Side-chain replacements in a nanobody against a DnaA N-terminal domain-containing protein

The target was a DnaA N-terminal domain-containing protein from Bacillota, possibly just one domain of it. The nanobody was modelled against a largely helical site with short loops, offering both aromatic and charged side chains.

Target sequence: MDYNEKQNAGNASTFGMKTEEYVAENSDAILERVKEYCRERMTEAVYDFYIKDLKVTGVTRYMTITLVVRSKFTLAVVSDRYGKMLEEAFEAVLGTAVHLQFETALEAESKNERS

Starting nanobody: QVQLQESGGGLVQAGGSLKLSCTASGLGSGTLILGWFRQIARKKREFVASITYRGTLTNYLDSVKGRFIISRDDAKNTLYLQMNSLKPEDTAVYYCAAYVLLPRRGRFRFENYWGQGTQVTVSS

Predicted complex (target, then binder):
């Protein structure tokens, strides 16, 4: 019923869990809500091409969330044009600011090939 | 709607065990954490144990760690708290709880849902 406003100073616990912990454990459910937020605020064509196929691949400290986009072709557009909107969407869902990073599966494979 | 119903409370002697159950219905994809809280007489409700709804990460109040075990049976939509080595200071009303992210016009909010509570009394 009541929000636990007394714990905002620590910013560390919800049901004994840190925000990054439960966000990481629930990242696909949270991304689903982010996608719903975005879908209501853009055309279906934009949503289908840039947002629909996003996946979370990591959540790290300082609320840094890594998103995989469908292709290198779309990477620059998503990060440059929709990056701020996506950060706003995550903030609307989570109630706290996040930092987004973007990559492709091909980009990750290229890094592995150079190793 | 989310509904939580506890059972399994009762009177037990110090050193004994009880297993609490919480049957959940109406839990949707926005459910993030399930847990147990307790209210000791004349004190604020305190966190006891939690488990992530979609994962296996658990947390415990320090004073119950090693004695209490939280678990889930997904097939029965049931959350459990196995309480071992009970002490008189564990006497409380125990509440099942869910931490849920729900849509609210144009945004989302975190909501807590509570059961009605089950009394656990540990006698000396």
């Amino acid at each position: 019923m009541d929000y636990n406003e007394k714990q905002n100073a620590g910013n560390a616990s919800t049901f004994g869990m840190k925000t990054e912990e439960y966000v990481a454990e629930n990242s696909d459910a949270i991304l689903e809500r982010v996608k719903e937020y975005c879908r209501e605020r853009m055309t279906e064509a934009v949503y289908d091409f840039y947002i629909k196929d996003l996946k979370v691949t990591g959540v790290t400290r300082y609320m840094t969330i890594t998103l995989v986009v469908r292709s290198k072709f779309t990477l620059a557009v998503v990060s440059d044009r929709y990056g701020k909107m996506l950060e706003e969407a995550f903030e609307a869902v989570l109630g706290t600011a996040v930092h987004l990073q973007f990559e492709t599966a091909l980009e990750a494979e290229s890094k592995n090939e150079r190793s | 709607q989310v509904q939580l119903q506890e059972s399994g409370g009762g009177l037990v002697q110090a050193g004994g065990s009880l297993k609490l159950s919480c049957t959940a219905s109406g839990l949707g994809s926005g459910t993030l954490i399930l847990g147990w809280f307790r209210q000791i007489a004349r004190k604020k409700r305190e966190f006891v144990a939690s488990i992530t709804y979609r994962g296996t990460l658990t947390n415990y109040l320090d004073s119950v760690k090693g004695r209490f075990i939280i678990s889930r049976d997904d097939a029965k939509n049931t959350l459990y708290l196995q309480m071992n080595s009970l002490k008189p200071e564990d006497t409380a009303v125990y509440y099942c709880a869910a931490y849920v992210l729900l849509p609210r016009r144009g945004r989302f909010r975190f909501e807590n849902y509570w059961g009605q509570g089950t009394q656990v009394t540990v006698s000396s």

Numbering is sequential along each chain and follows no antibody scheme. All structures, and all verdicts on whether binding rose, fell or held, were computed rather than measured. Each mutant was made from the best design so far, called the parent sequence, and compared with it.

1. Replacing threonine 52 with asparagine in CDR2 made predicted binding far weaker. Thr52 had rested against target Met17 and Glu25 and hydrogen-bonded to the latter. The mutant could not be placed reliably, suggesting that an amide was a poor substitute for threonine's compact pairing of methyl and hydroxyl.

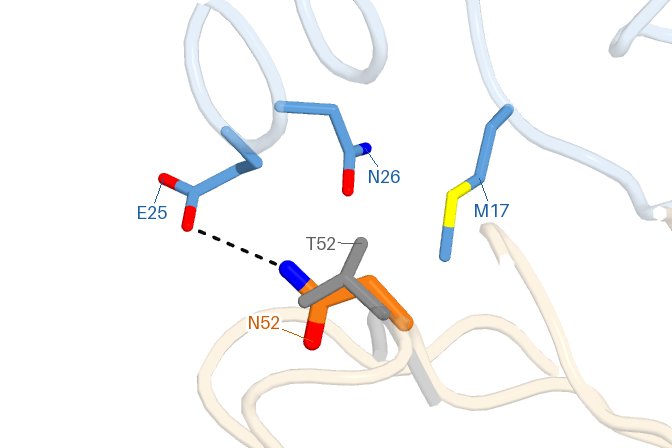
Threonine 52 to asparagine, with the old side chain gray, the new one orange, and target Met17, Glu25 and Asn26 blue. Each close-up shows one of several predicted models, with close polar atoms joined by dashes; a bond that most other predictions lack is treated as absent in the text.

2. Changing isoleucine 51 to valine in CDR2 left predicted binding essentially unchanged. Either residue only grazed target Met17, so the missing carbon probably mattered little. The parent sequence was kept.

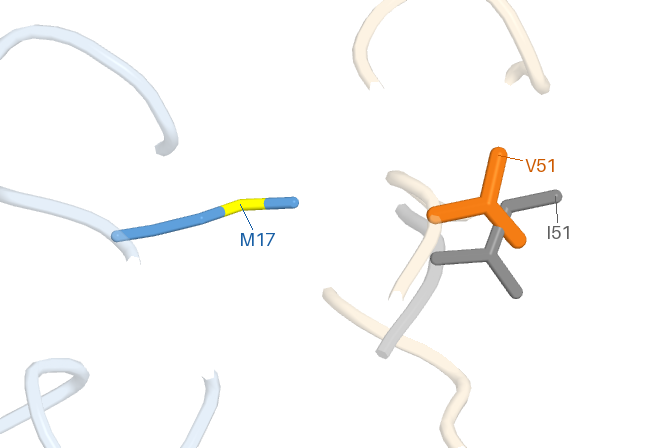
Isoleucine 51 to valine, beside target Met17.

3. A CDR3 mutant combining alanine 98 to tryptophan with leucine 101 to tyrosine came out behind in the prediction. Ala98 had just reached target Phe15, while Leu101 lay against Val93. No dependable binding mode emerged. Either larger ring may have crowded its surroundings, but neither was tested alone.

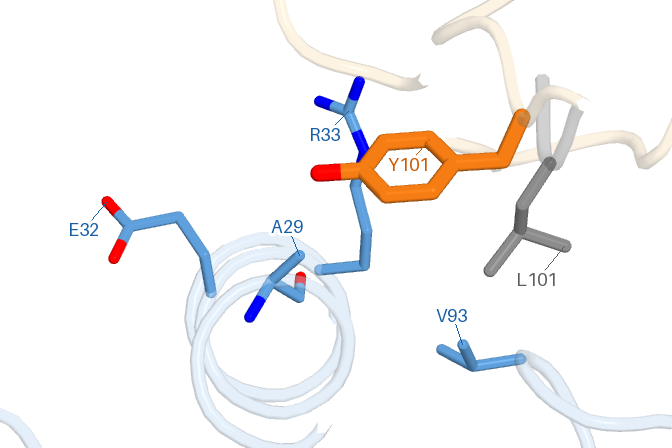
Leucine 101 to tyrosine, overlaid on the parent's pose, with target Ala29, Glu32, Arg33 and Val93.

4. Glycine 30 to serine in CDR1 reduced predicted binding. Serine turned a marginal contact with target Arg33 into a hydrogen bond, but binder Thr52 lost its bond to target Glu25. The local gain apparently did not cover the cost elsewhere.

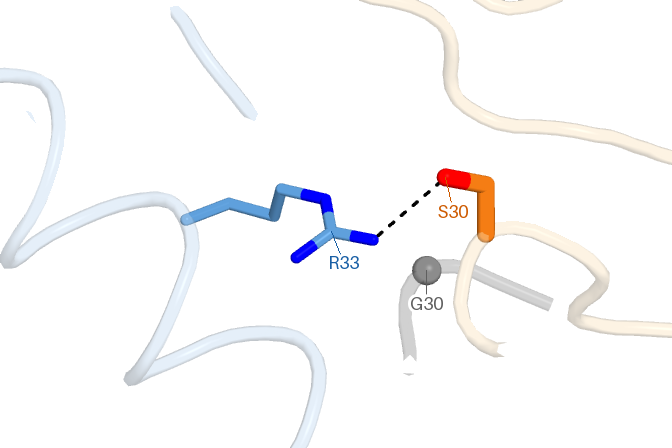
Glycine 30 to serine, beside target Arg33.

5. Together, tyrosine 99 to glutamine and phenylalanine 108 to leucine in CDR3 were computed to be highly unfavorable. Tyr99 had nestled against target Phe15 and Tyr22, and Phe108 against Arg33 and Val93. With both rings gone, the complex became uncertain, plausibly for want of their broad packing surfaces.

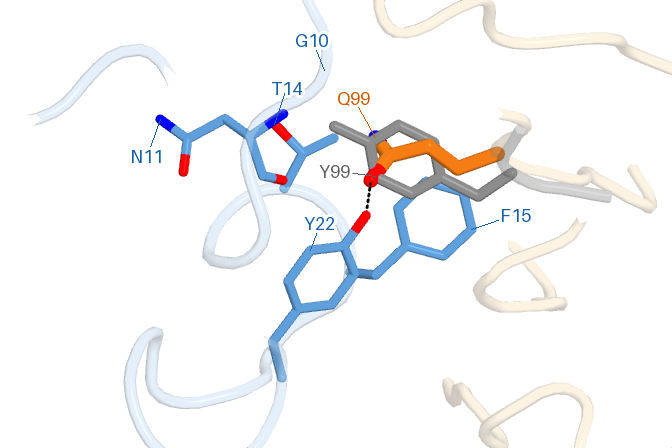
Tyrosine 99 to glutamine, among target Gly10, Asn11, Thr14, Phe15 and Tyr22.

6. With leucine 32 changed to methionine in CDR1, predicted binding was stronger. The position kept its packing and backbone hydrogen bond with target Asn26 and exchanged contact with Tyr22 for Ile30, while binder Thr52 picked up Tyr22. Methionine's longer, flexible chain may have reached the hydrophobic Ile30 more easily. This mutant became the parent sequence.

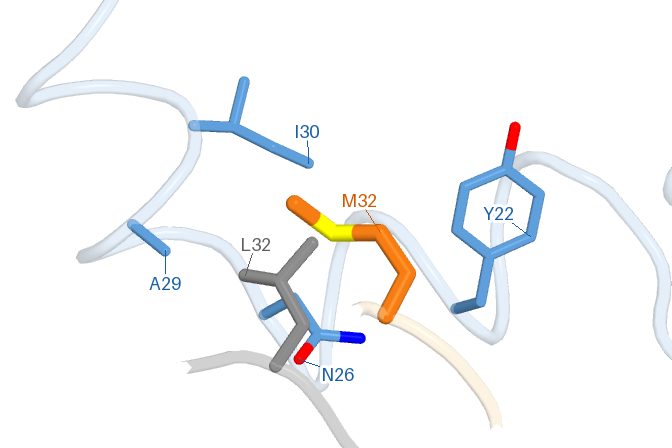
Leucine 32 to methionine, with target Tyr22, Asn26, Ala29 and Ile30.

7. Tyrosine 53 to phenylalanine in CDR2 came out about level in the prediction. Both rings merely brushed target Asn26. Binder Arg54 lost contact with target Ala29, and the backbone of binder Thr56 lost a hydrogen bond to Glu25, at little apparent cost. The replacement was not carried forward.

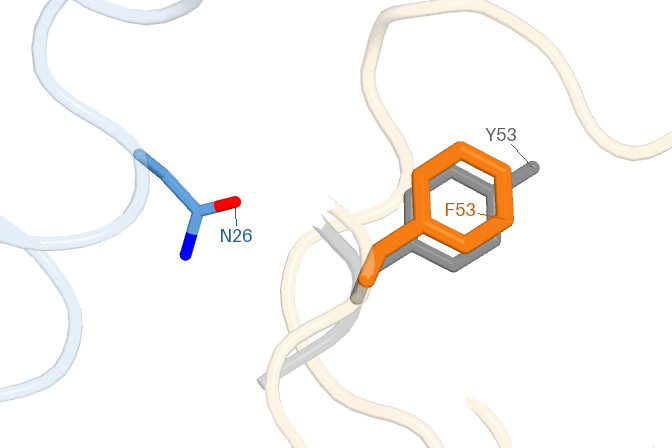
Tyrosine 53 to phenylalanine, beside target Asn26.

8. Predicted binding improved with phenylalanine 108 to tyrosine and arginine 109 to tyrosine, both in CDR3. Tyr108 preserved the packing against target Arg33 and Val93 and the bond between its backbone and that of Ala92, and added a hydrogen bond to Glu36. Position 109 had no lasting target contact before or after. The new hydroxyl at 108 offered a plausible explanation, though no mutant isolated it. Both replacements were kept.

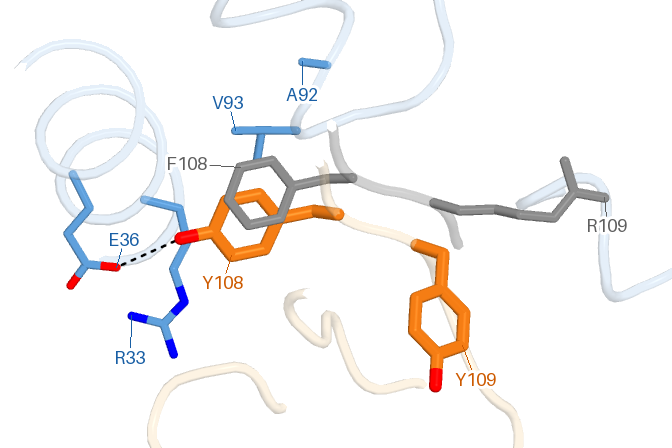
Phenylalanine 108 to tyrosine and arginine 109 to tyrosine, with target Arg33, Glu36, Ala92 and Val93.

9. Tyrosine 99 to arginine in CDR3 sharply reduced predicted binding. The tyrosine had touched target Ala12, Phe15 and Tyr22 and hydrogen-bonded to the backbone of Asn11 and Ala12. Arginine kept only Phe15 of these and bonded to the Ser13 backbone instead, while framework and CDR2 contacts rearranged. A flexible, charged chain seemed ill suited to this aromatic patch.

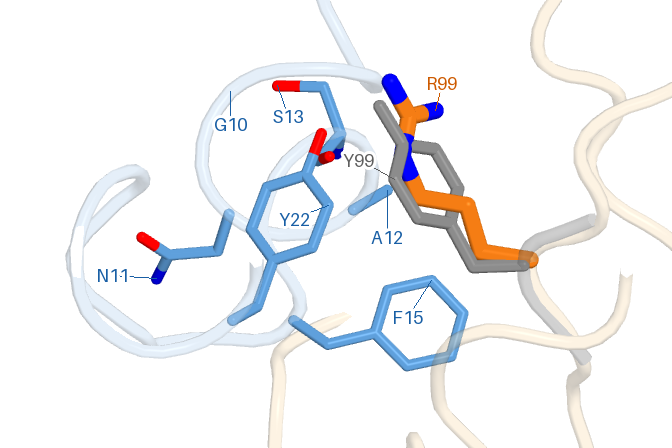
Tyrosine 99 to arginine, with target residues including Asn11, Ala12, Ser13, Phe15 and Tyr22.

10. The mutant carrying methionine 32 to tyrosine in CDR1 and arginine 54 to asparagine in CDR2 fell far behind in the prediction. In the parent sequence, Met32 now contacted target Tyr22, Asn26 and Ile30, and Arg54 contacted Asn26 and Ala29. Modelling found no convincing placement for the mutant. A rigid ring may not have fitted at 32, but the shorter chain at 54 could also have contributed.

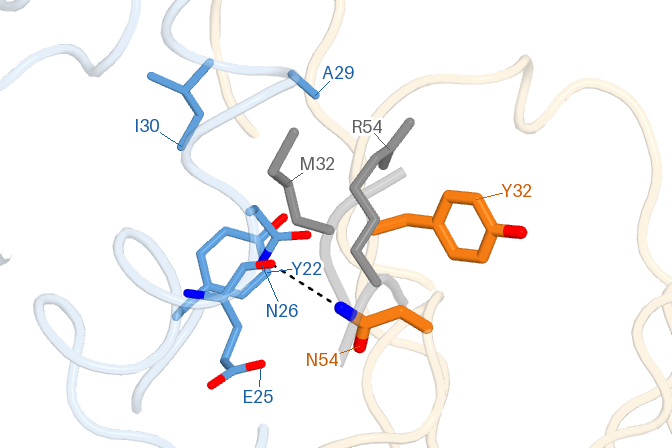
Methionine 32 to tyrosine and arginine 54 to asparagine, with target Tyr22, Glu25, Asn26, Ala29 and Ile30.

11. Serine 50 to asparagine in CDR2 was computed to be very unfavorable. Ser50 had sat against target Phe15 and hydrogen-bonded to its backbone. The mutant's position on the target was unresolved, perhaps because so close an approach left no room for an amide.

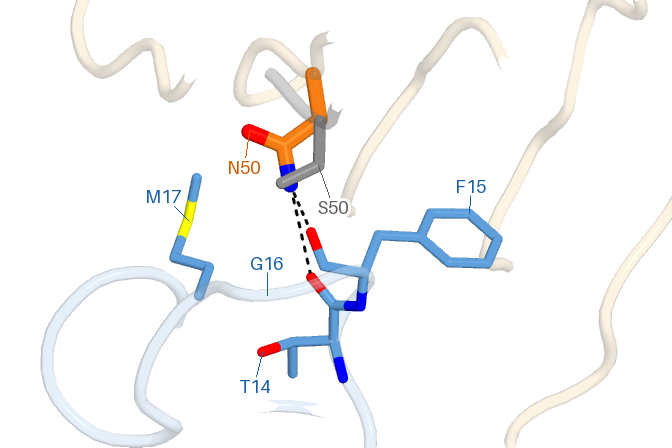
Serine 50 to asparagine, near target Thr14, Phe15, Gly16 and Met17.

12. Serine 29 to aspartate in CDR1, paired with arginine 54 to glutamine in CDR2, came out ahead in the prediction. Asp29 formed a salt bridge with target Arg33 where serine had made a hydrogen bond. Gln54 left target Ala29 but stayed against Asn26, bonding to it through its own backbone, and binder Phe110 gained contact with target Asn8. Charge pairing probably helped, although the two effects could not be separated. Both replacements entered the parent sequence.

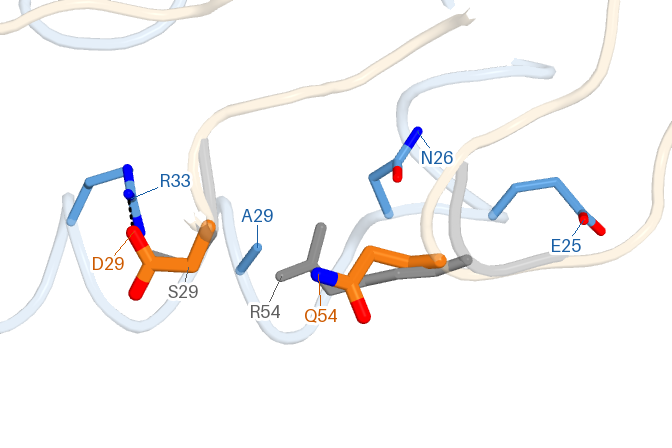
Serine 29 to aspartate and arginine 54 to glutamine, with target Glu25, Asn26, Ala29 and Arg33.

13. Combining leucine 57 to tryptophan in CDR2 with tyrosine 99 to arginine in CDR3 gave much weaker predicted binding. Leu57 had covered target Met17, Glu21 and Glu25, and Tyr99 had met Ala12, Phe15 and Tyr22. No trustworthy complex resulted. Arginine at 99 had already been damaging alone, so this said little about tryptophan at 57.

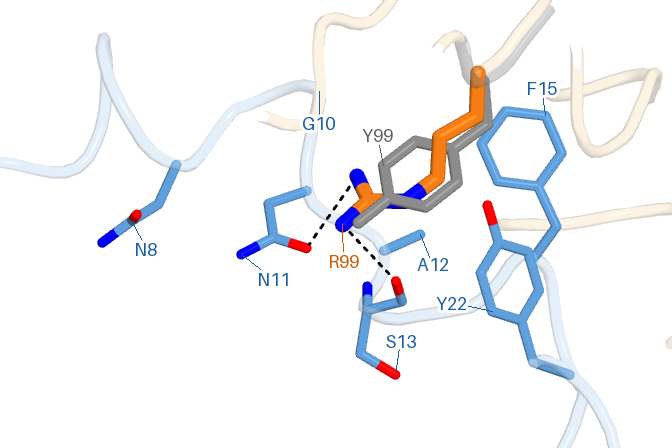
Tyrosine 99 to arginine, with target residues including Asn8, Ala12, Phe15 and Tyr22.

14. Arginine 107 to proline in CDR3 greatly reduced predicted binding. The position's contact with target Ala92 vanished and the nanobody shifted. Despite new contacts with target Glu25 and Ala29, binder Asp29 lost its salt bridge to Arg33, and binder Met32 its backbone bond to Asn26. Proline's restricted backbone may have reshaped the loop, with effects reaching across the interface.

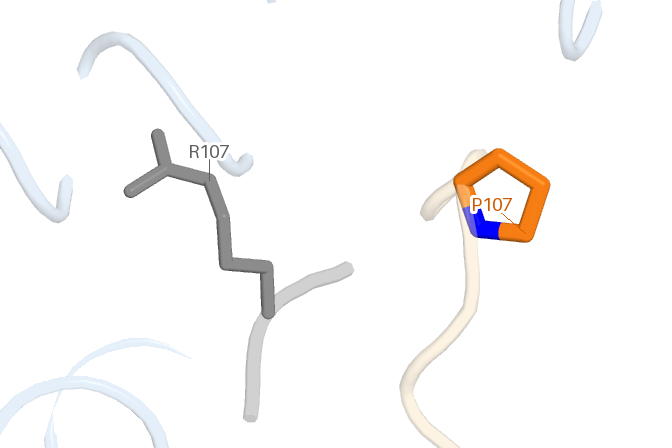
Arginine 107 to proline, with the parent nanobody overlaid on the new pose.

15. Tyrosine 99 to arginine, tried alone in the updated parent sequence, again came out far behind in the prediction. Arginine touched target Phe15 and hydrogen-bonded to Tyr22, but gave up packing on Ala12 and Tyr22 and a bond to the Asn8 backbone. Binder Thr52 and Gln54 also lost hydrogen bonds. A new polar contact apparently could not make up for the ring.

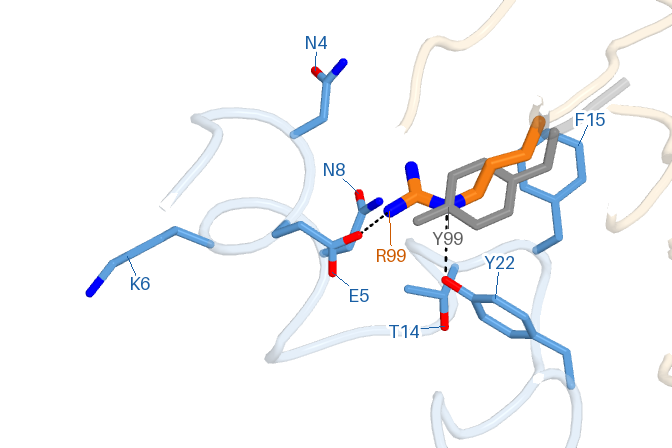
Tyrosine 99 to arginine, with target residues including Asn8, Thr14, Phe15 and Tyr22.

16. Changing tyrosine 53 to valine in CDR2 weakened predicted binding. Both residues only skimmed target Asn26, so their own contacts did not explain the result. Nearby, binder Gln54 let go of target Asn26 and Thr52 of Tyr22, although binder Thr56 gained a bond to Glu25. Since phenylalanine had been tolerated, a ring here may have supported the loop's shape.

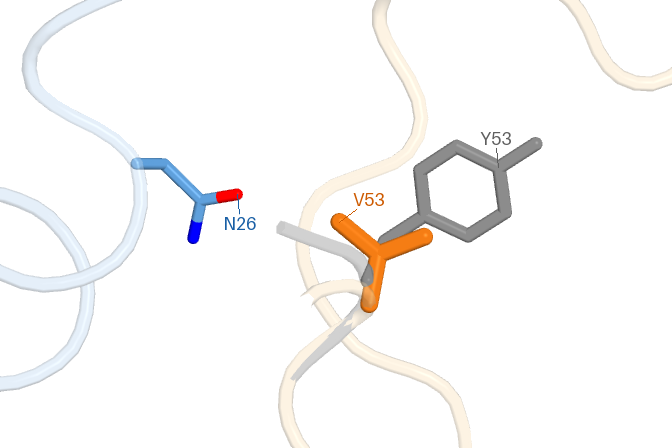
Tyrosine 53 to valine, beside target Asn26.

17. Proline 103 to arginine in CDR3 was computed to be favorable. Proline had made no persistent contact, whereas arginine formed salt bridges with target Glu36 and Glu40. Binder Tyr108 also gained contact with target Tyr37 and a bond to the Arg33 backbone. These gains seemingly outweighed the nearby positive charge of target Arg41 and contacts lost by binder Thr52, Gly106 and Arg107. The replacement was carried forward.

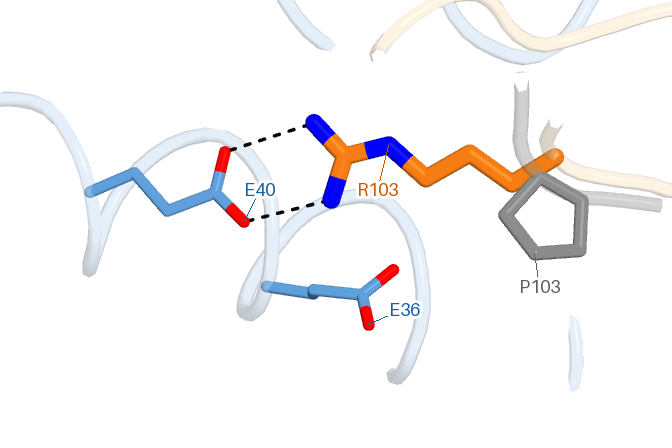
Proline 103 to arginine, with target Glu36 and Glu40.

18. Serine 50 to tryptophan in CDR2 left predicted binding much weaker. The hydroxyl that had bonded to the backbone of target Phe15 was gone, and no credible arrangement was found. As with asparagine, the likely difficulty was a larger side chain in a space suited to serine.

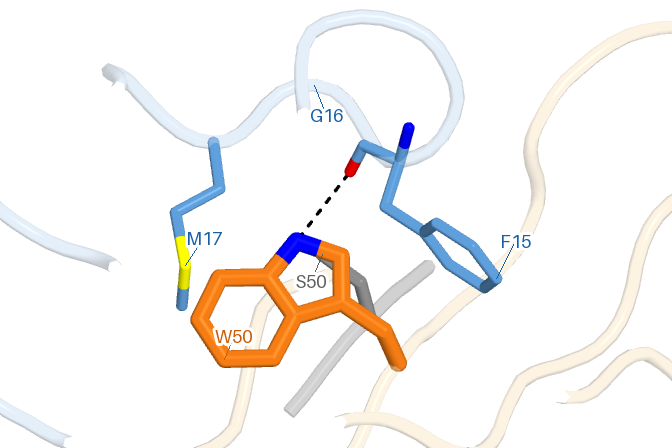
Serine 50 to tryptophan, near target Phe15, Gly16 and Met17.

The best design was mutant 17, which had accumulated Asp29, Met32, Gln54, Arg103, Tyr108 and Tyr109. Its predicted binding was far stronger than that of the starting nanobody, and its interface was modelled with confidence.

Final nanobody: QVQLQESGGGLVQAGGSLKLSCTASGLGDGTMILGWFRQIARKKREFVASITYQGTLTNYLDSVKGRFIISRDDAKNTLYLQMNSLKPEDTAVYYCAAYVLLRRRGRYYFENYWGQGTQVTVSS

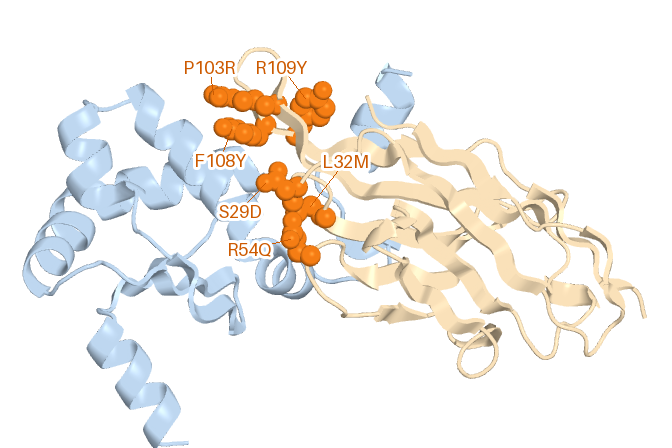
The whole final complex, with the target pale blue, the nanobody pale orange and side chains that differ from the start as orange spheres.

The predictions favored a binder that surrounded target Phe15, Met17 and Tyr22 with hydrophobic side chains. Binder Ile33, Phe37, Phe47, Leu57, Ala97, Tyr99 and Phe110 supplied these, though only Tyr99 was probed alone. Beside them, small hydroxyl-bearing residues suited positions 50 and 52, flexible methionine suited 32, and an aromatic ring suited 53. Along the target's charged helix, the favored designs offered complementary partners: aspartate at 29 for Arg33, arginine at 103 for Glu36 and Glu40, and tyrosine at 108 for both packing and a bond to Glu36. Asp29 and Tyr108 each arrived with a second replacement, so their individual value remained an inference.

The predictions argued against larger residues at binder position 50, serine at 30, asparagine at 52, valine at 53, arginine at 99 and proline at 107. They also gave no reward for a new hydrogen bond that came at the expense of the one between binder Thr52 and target Glu25, or of the aromatic packing at the center of the site.